# Editing a minibinder against a Dialister YjeF C-terminal domain-containing protein

The target is a YjeF C-terminal domain-containing protein from Dialister.

Target sequence: MSITGKVPEIMVSSIGEKNCFFVSDVEPVLQKLKSYNVVALGTGIGRHLQTQLFVKELLLKINGTVILDADALYAIASLHISLKELPGQFILTPHVGEFARLINKEVVEVEQNRIEWARLYAQENQVVLVLKGYPTVTATPLGEVFVNSTGNPGMATGGMGDVLTGVISSLYGQEMELDKAAVAGVYMHSLAADLLAEEKGVGFTASEVAEKIPQSRMLISEK

Starting binder sequence: EGFTFTLEEHRDENGNREIDVTVKDEDGEEPEYYRIIFFGMAKPKALRYVERFIEALKEEKRRR

A model of the two together, with the target as the first chain:
């Protein structure tokens, strides 16, 4: 039983003939989400204005926990959505470009002070923020910061963010507190990638990292 | 100035380096505390991040 086979999350993405979500899709999607403990939103949903409005309306009505990535983060930045005023609990997993857009700064400015910018955003918006990069910075609503310098360049491949989202979702679904799920998930994810790099070099895939997660979790637990 | 910090280095259960830093700002009526925990980072590099963090805090205070 792998982590990929038991993840209690749902990823909202566009499929079929229409490649974007509309505000009219909010209620049908909410009904499907009732049975899930955590929702992952952003990957593959697109940046059309109607999809951005869909994101805004959905977030107004979700009371649970949402992991926000990719195009969801674009919508939040573009529409200036105030996460602090929304009923849900949030983890944001931006890479540096996405985060720079969220705070309306240049990438260079973010990179010069990753820790303080992440801390300030997480505390001001009352969210858990995972600023992806090297090092990956995780900041909590209380202003605590965790800086993870494990990981390697091979992690810059397609689908890697989805694996991280899945790991965090799984830990949260196993009753871990939200901030701890993010911190542990980041560490487990990067450790799995380092194990693969040691075994076969940096040509590994996101799927291979996902398959390695159980081993990385075991190593964290045993020692 | 008004910023001090403490740094504790630990090895976790798996032998991985953990550096726990508490930064204290003593300039107000009540001190402010900031906590940063580094995983897998050598002490000299972590200290450089702490120094940059403190510089960022000083800049933020000047803008207030």
């Amino acid at each position: 039983m792998s982590i990929t086979g038991k993840v209690p999350e749902i990823m909202v993405s566009s499929i079929g003939e229409k490649n974007c979500f509309f505000v009219s899709d909010v209620e049908p999607v909410l009904q499907k989400l009732k049975s899930y403990n955590v929702v992952a939103l952003g990957t593959g949903i697109g940046r059309h204005l109607q999809t951005q409005l869909f994101v805004k309306e959905l977030l107004l009505k979700i009371n649970g926990t949402v992991i926000l990535d990719a195009d969801a983060l674009y919508a939040i930045a573009s529409l200036h959505i105030s996460l602090k005023e929304l009923p849900g609990q949030f983890i944001l997993t931006p890479h540096v470009g996405e985060f720079a857009r969220l705070i309306n700064k240049e990438v260079v400015e973010v990179e010069q002070n990753r820790i303080e910018w992440a801390r300030l955003y997480a505390q001001e918006n009352q969210v858990v923020l995972v600023l992806k990069g090297y090092p990956t910075v995780t900041a909590t609503p209380l202003g605590e910061v965790f800086v993870n310098s494990t990981g390697n360049p091979g992690m810059a491949t397609g689908g890697m963010g989805d694996v991280l989202t899945g790991v965090i979702s799984s830990l949260y679904g196993q009753e871990m507190e939200l901030d701890k799920a993010a911190v542990a998930g980041v560490y487990m994810h990067s450790l799995a990638a380092d194990l693969l790099a040691e075994e076969k070099g940096v040509g590994f895939t996101a799927s291979e990292v996902a398959e390695k997660i159980p081993q990385s979790r075991m190593l964290i637990s045993e020692k | 100035e008004g910023f001090t910090f403490t740094l504790e280095e630990h090895r976790d259960e798996n032998g991985n380096r953990e550096i726990d830093v508490t930064v204290k700002d003593e300039d107000g009526e009540e001190p402010e505390y900031y906590r940063i925990i580094f995983f897998g980072m050598a002490k000299p590099k972590a200290l450089r991040y702490v120094e940059r963090f403190i510089e960022a805090l000083k800049e933020e205070k000047r803008r207030r």

Every structure and binding effect described here is a computational prediction, not a measurement.

## Candidate 1

Binder Arg11 changes to Ile and Glu13 to Arg. This variant is predicted to bind less avidly than the starting design, which remains the current lead. Originally, strand residue Arg11 has no steady target contact, while loop residue Glu13 rests against target Lys223. The variant cannot be placed reliably on the target, so contacts do not explain the loss.

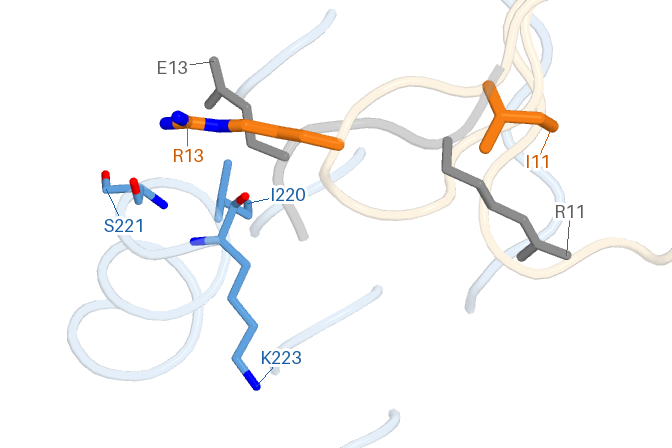
Arg11 to Ile and Glu13 to Arg, overlaid on the earlier pose near target Ile220, Ser221 and Lys223, with old side chains gray, new ones orange and target residues blue. Each close-up shows one of several predicted models, with close polar atoms joined by dashes; only those that persist from model to model count as bonds in the text.

## Candidate 2

Binder Asn16 changes to Arg, Ile37 to Thr and Gly40 to Asp. The trio is a predicted winner for binding and becomes the current lead.

In the third strand, Thr37 preserves the backbone hydrogen bonds to target Val145 and Val147 and the contact with Phe146. Position 16 gives up its hydrogen bond to target Tyr187, but loop residue Asp40 supplies one, and binder Phe39 now meets the same ring. Better engagement of this tyrosine may help, although no edit is isolated.

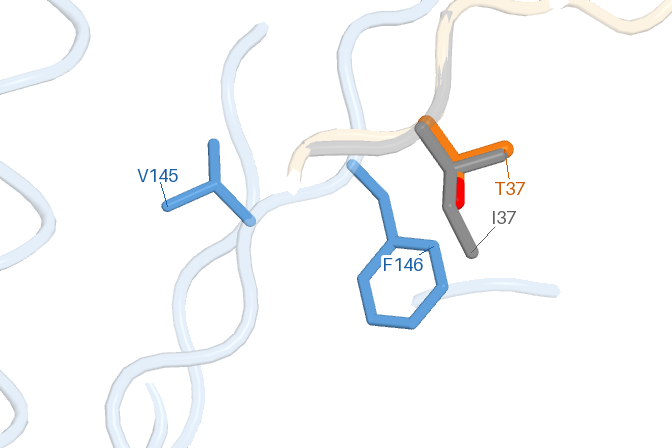
Ile37 to Thr beside target Val145 and Phe146.

## Candidate 3

Binder Glu13 changes to Gln, Ile36 to Val and Phe53 to Gln. These edits appear to leave predicted affinity far lower, and are dropped. In the current lead, strand residue Ile36 and helix residue Phe53 both cover target Ile115. Shortening one and making the other polar plausibly weakens this hydrophobic cluster, but the variant yields no dependable pose to inspect.

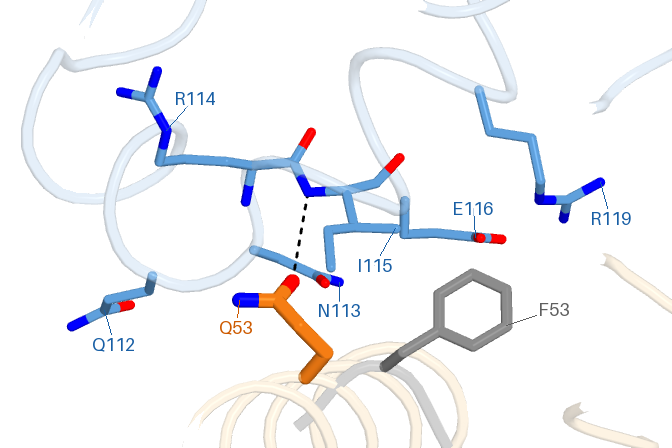
Phe53 to Gln near target Ile115, Glu116 and Arg119.

## Candidate 4

Binder Glu13 and Glu60 both change to Arg. With these in place, the target is predicted to be engaged better, making this the current lead.

On the helix, Glu60 sits close to the like charge of target Glu116. Arg60 forms a salt bridge there instead, a likely benefit despite nearby target Arg119. Arg13 may contribute too, keeping the hydrogen bond to the backbone of target Lys223 and adding contact with Glu222.

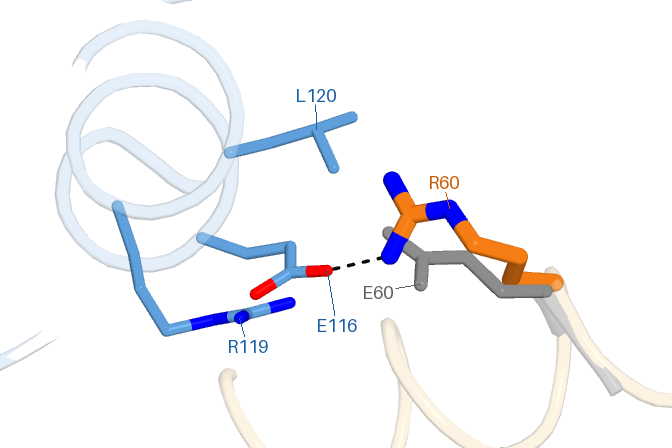
Glu60 to Arg with target Glu116, Arg119 and Leu120.

## Candidate 5

Binder Arg35 changes to Pro and Lys45 to Glu. The variant is expected to bind more avidly than the current lead and replaces it.

Proline lacks a backbone NH and often disrupts strands, yet its carbonyl can still accept a hydrogen bond. Pro35 retains the backbone bond to target Val145 and settles against Glu144. Helix position 45 loses only a glancing contact with target Tyr134, while binder Met41 gains contact with target Pro135. Either edit could be responsible.

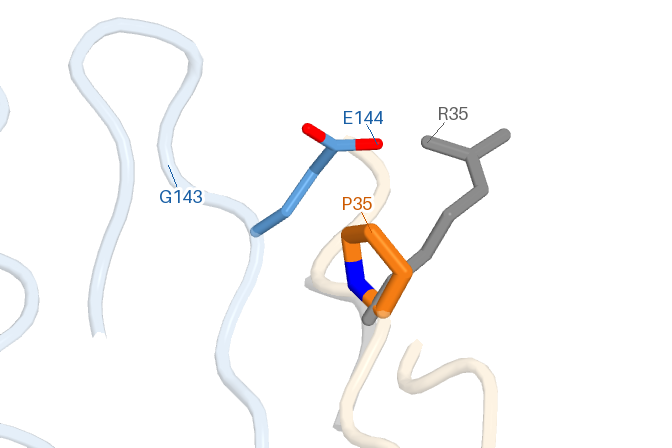
Arg35 to Pro beside target Gly143 and Glu144.

## Candidate 6

Binder Glu18 changes to Arg, Lys24 to Gln and Glu26 to Asn. The set counts as a computed win for binding and is carried forward. These positions lie in the second strand and the following loop. Glu18 only grazes target Lys223, and none of the new residues touches the target steadily, so the contacts leave this gain unexplained.

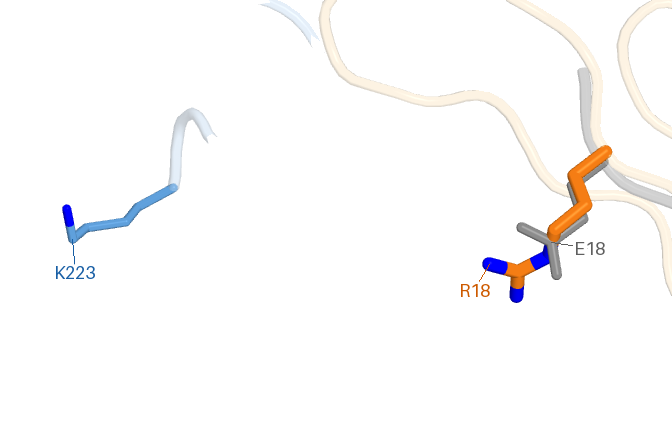
Glu18 to Arg near target Lys223.

## Candidate 7

Binder Arg16 changes to Tyr and Met41 to Phe. The pair would seem to leave modelled affinity much lower, so the current lead stands.

In the current lead, Arg16 on the second strand hydrogen-bonds to target Tyr187 and forms a salt bridge with Asp194. Neutral Tyr16 does neither. Loop residue Phe41 adds contacts with target Val147 and Asn148, but binder Asp40 loses a hydrogen bond to target Thr150. The lost polar interactions may outweigh the extra packing.

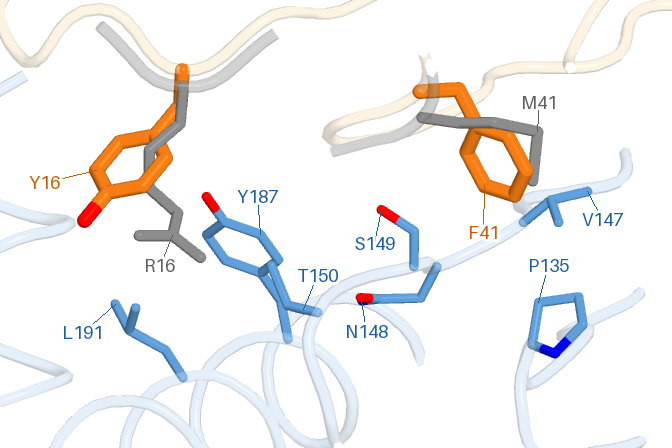
Arg16 to Tyr and Met41 to Phe with target Pro135, Val147, Ser149 and Tyr187.

## Candidate 8

Binder Ile36 changes to Asn and Phe53 to Ala. With these substitutions, predicted engagement is far worse, and neither is kept. Ile36 normally lies against target Ile115 and Val145, and Phe53 against target Ile115, Glu116 and Arg119. No reliable pose emerges, but a polar amide and a methyl group probably cannot cover this surface, echoing candidate 3.

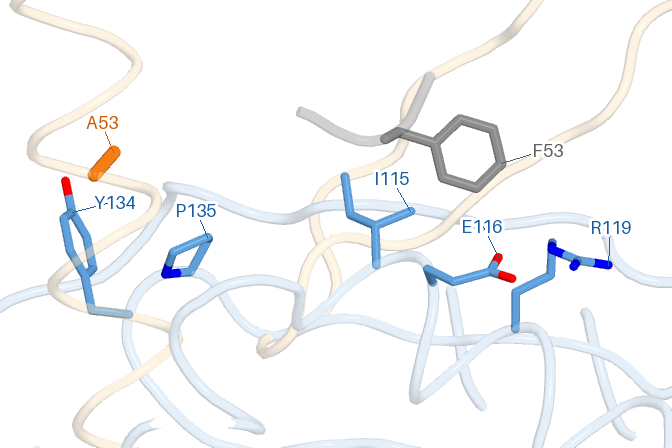
Phe53 to Ala, overlaid on the earlier pose near target Ile115, Glu116 and Arg119.

## Candidate 9

Binder Phe39 changes to Leu and Leu57 to Gln. The variant is predicted to bind less tightly than the current lead and is set aside.

From the third strand, Phe39 reaches target Phe146, Asn148, Val183 and Tyr187. The smaller Leu39 keeps the backbone pairing but loses this packing. On the helix, Gln57 gains a hydrogen bond to target Glu116, apparently too little to compensate for the missing ring.

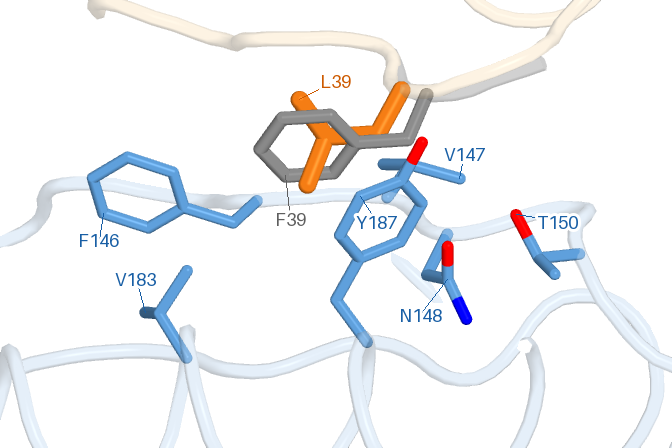
Phe39 to Leu among target Phe146, Asn148, Val183 and Tyr187.

## Candidate 10

Binder Asn14 changes to His, Arg16 to His and Tyr33 to Pro. The combination is a predicted loser for binding and is discarded.

His14 gains a hydrogen bond to target Glu222. His16 still bonds to target Tyr187 but lacks the salt bridge with Asp194. Position 33 has no steady target contact in either form, although proline could disturb its strand. Either that disturbance or the lost charge pair might account for the result.

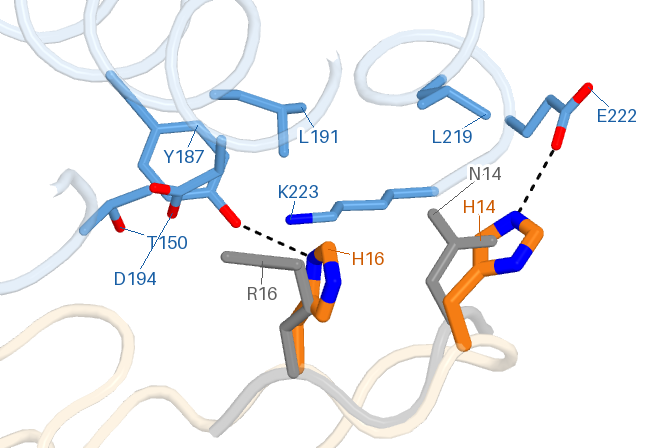
Asn14 to His and Arg16 to His with target Tyr187, Asp194, Leu219 and Glu222.

## Candidate 11

Binder Phe38 changes to Ile and Asp40 to Pro. Computed affinity comes out far lower, and the current lead is unchanged. Beforehand, strand residue Phe38 covers target Ile115 and Val147, and Asp40 hydrogen-bonds to target Thr150. Isoleucine has less reach, and proline removes a polar group while constraining the loop. Without a trustworthy pose, both explanations remain inferences.

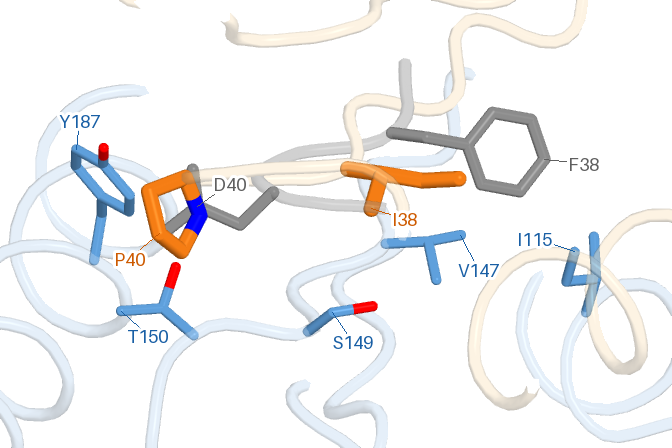
Phe38 to Ile and Asp40 to Pro, overlaid on the earlier pose near target Ile115, Val147 and Thr150.

## Candidate 12

Binder Phe38 changes to Met and Phe39 to Lys. With both in place, the target is expected to be engaged less well, so the phenylalanines stay.

Met38 touches target Val147 but no longer Ile115, which binder Ile36 also releases. Lys39 preserves the backbone hydrogen bonds but none of the ring's packing. As in candidate 9, strand pairing seems to need support from the side chains.

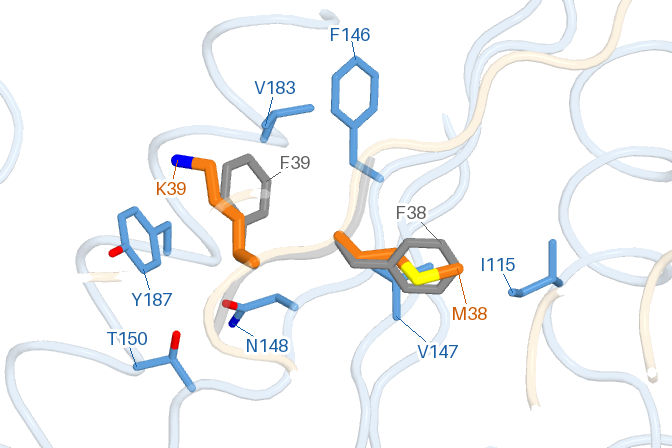
Phe38 to Met and Phe39 to Lys with target Ile115, Phe146, Val147 and Tyr187.

## Candidate 13

Binder Arg16 changes to Ile, Ile36 to Leu and Arg52 to Met. This variant is modelled to bind less avidly than the current lead and is not retained.

Ile16 leans on target Tyr187 but forfeits both the hydrogen bond to it and the salt bridge with target Asp194. Leu36 loses target Ile115, suggesting that shape matters even between isomers. Helix position 52 only skims the target either way. The individual costs cannot be separated.

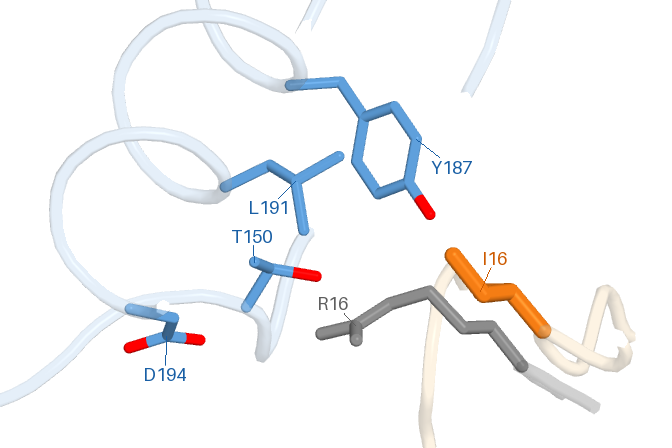
Arg16 to Ile near target Tyr187, Leu191 and Asp194.

## Candidate 14

Binder Arg13 changes to Thr and Ala56 to Asp. The pair amounts to a predicted loss for binding and is dropped. The shorter Thr13 gives up a hydrogen bond to the backbone of target Glu222 and contact with Lys223. Helix position 56 trades contact with target Glu116 for Asn113, perhaps because the two carboxylates repel. Both edits may contribute.

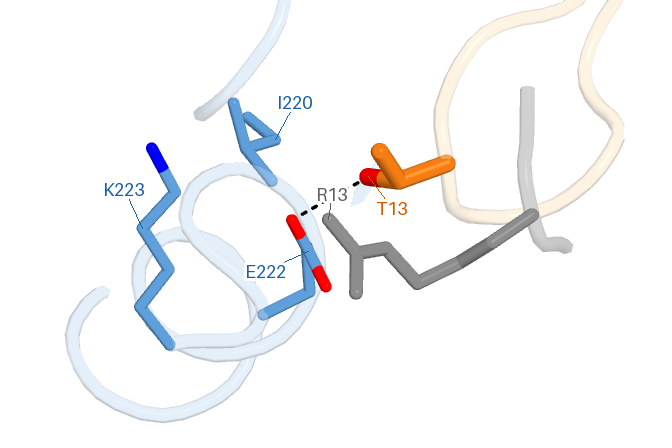
Arg13 to Thr beside target Ile220, Glu222 and Lys223.

## Candidate 15

Binder Asp12 changes to Asn and Asn14 to His. These edits appear to leave predicted affinity higher, and both join the current lead.

The old residues only brush the target. Asn12, in the first strand, hydrogen-bonds to the backbone of target Leu219 and Ile220, and loop residue His14 to that of target Met218. Unlike aspartate, asparagine can donate hydrogen bonds to carbonyls. These gains seem to outweigh losses elsewhere, including the bond from binder Arg16 to target Tyr187. His14 also appears in candidate 10, so the accompanying edits matter.

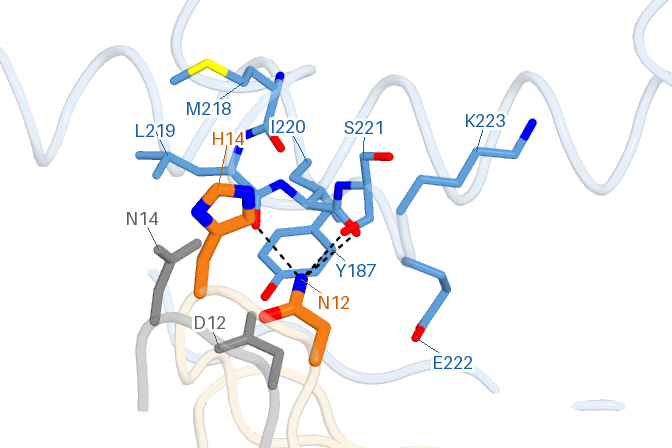
Asp12 to Asn and Asn14 to His with target Met218, Leu219, Ile220 and Glu222.

## The resulting design

Candidate 15 is the best overall, with a confidently modelled interface and predicted binding far better than the start. It combines the edits of candidates 2, 4, 5, 6 and 15.

Final binder sequence: EGFTFTLEEHRNRHGRRRIDVTVQDNDGEEPEYYPITFFDMAKPEALRYVERFIEALKERKRRR

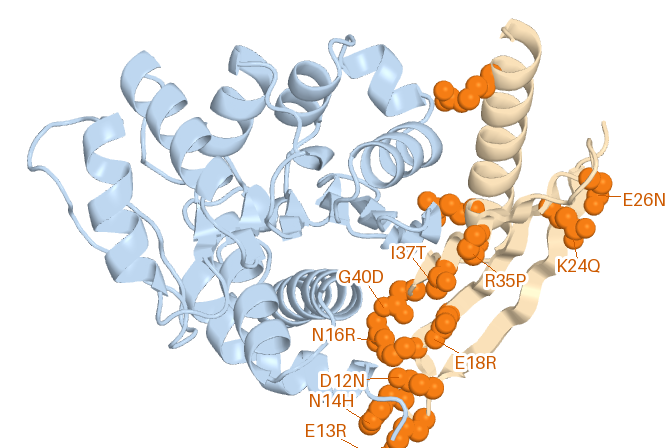
The whole final complex, with the target pale blue, the binder pale orange and side chains that differ from the start as orange spheres.

## What this target wants from a binder

The predictions favor a binder strand, positions 35 to 39, whose backbone pairs with target Val145 and Val147. Pro35 and Thr37 are compatible with this pairing, while their neighbours seem to need large hydrophobic side chains. Binder Ile36 and Phe38 join Tyr49 and Phe53 from the helix around target Ile115, and an aromatic ring at binder position 39 reaches target Phe146, Val183 and Tyr187.

Around this core, the predictions favor polar partners. Binder Arg60 pairs with target Glu116, and binder Asp40 with target Tyr187. Hydrogen-bond donors at binder positions 12 to 14 suit the target's C-terminal backbone. Every candidate replacing binder Arg16 fares worse, although in the final model it only rests against target Leu191.

The changes to avoid are shrinking, reshaping or adding polarity to the hydrophobic core, and placing acidic residues near target Glu116. Because every candidate combines edits, these preferences are inferred from patterns across candidates.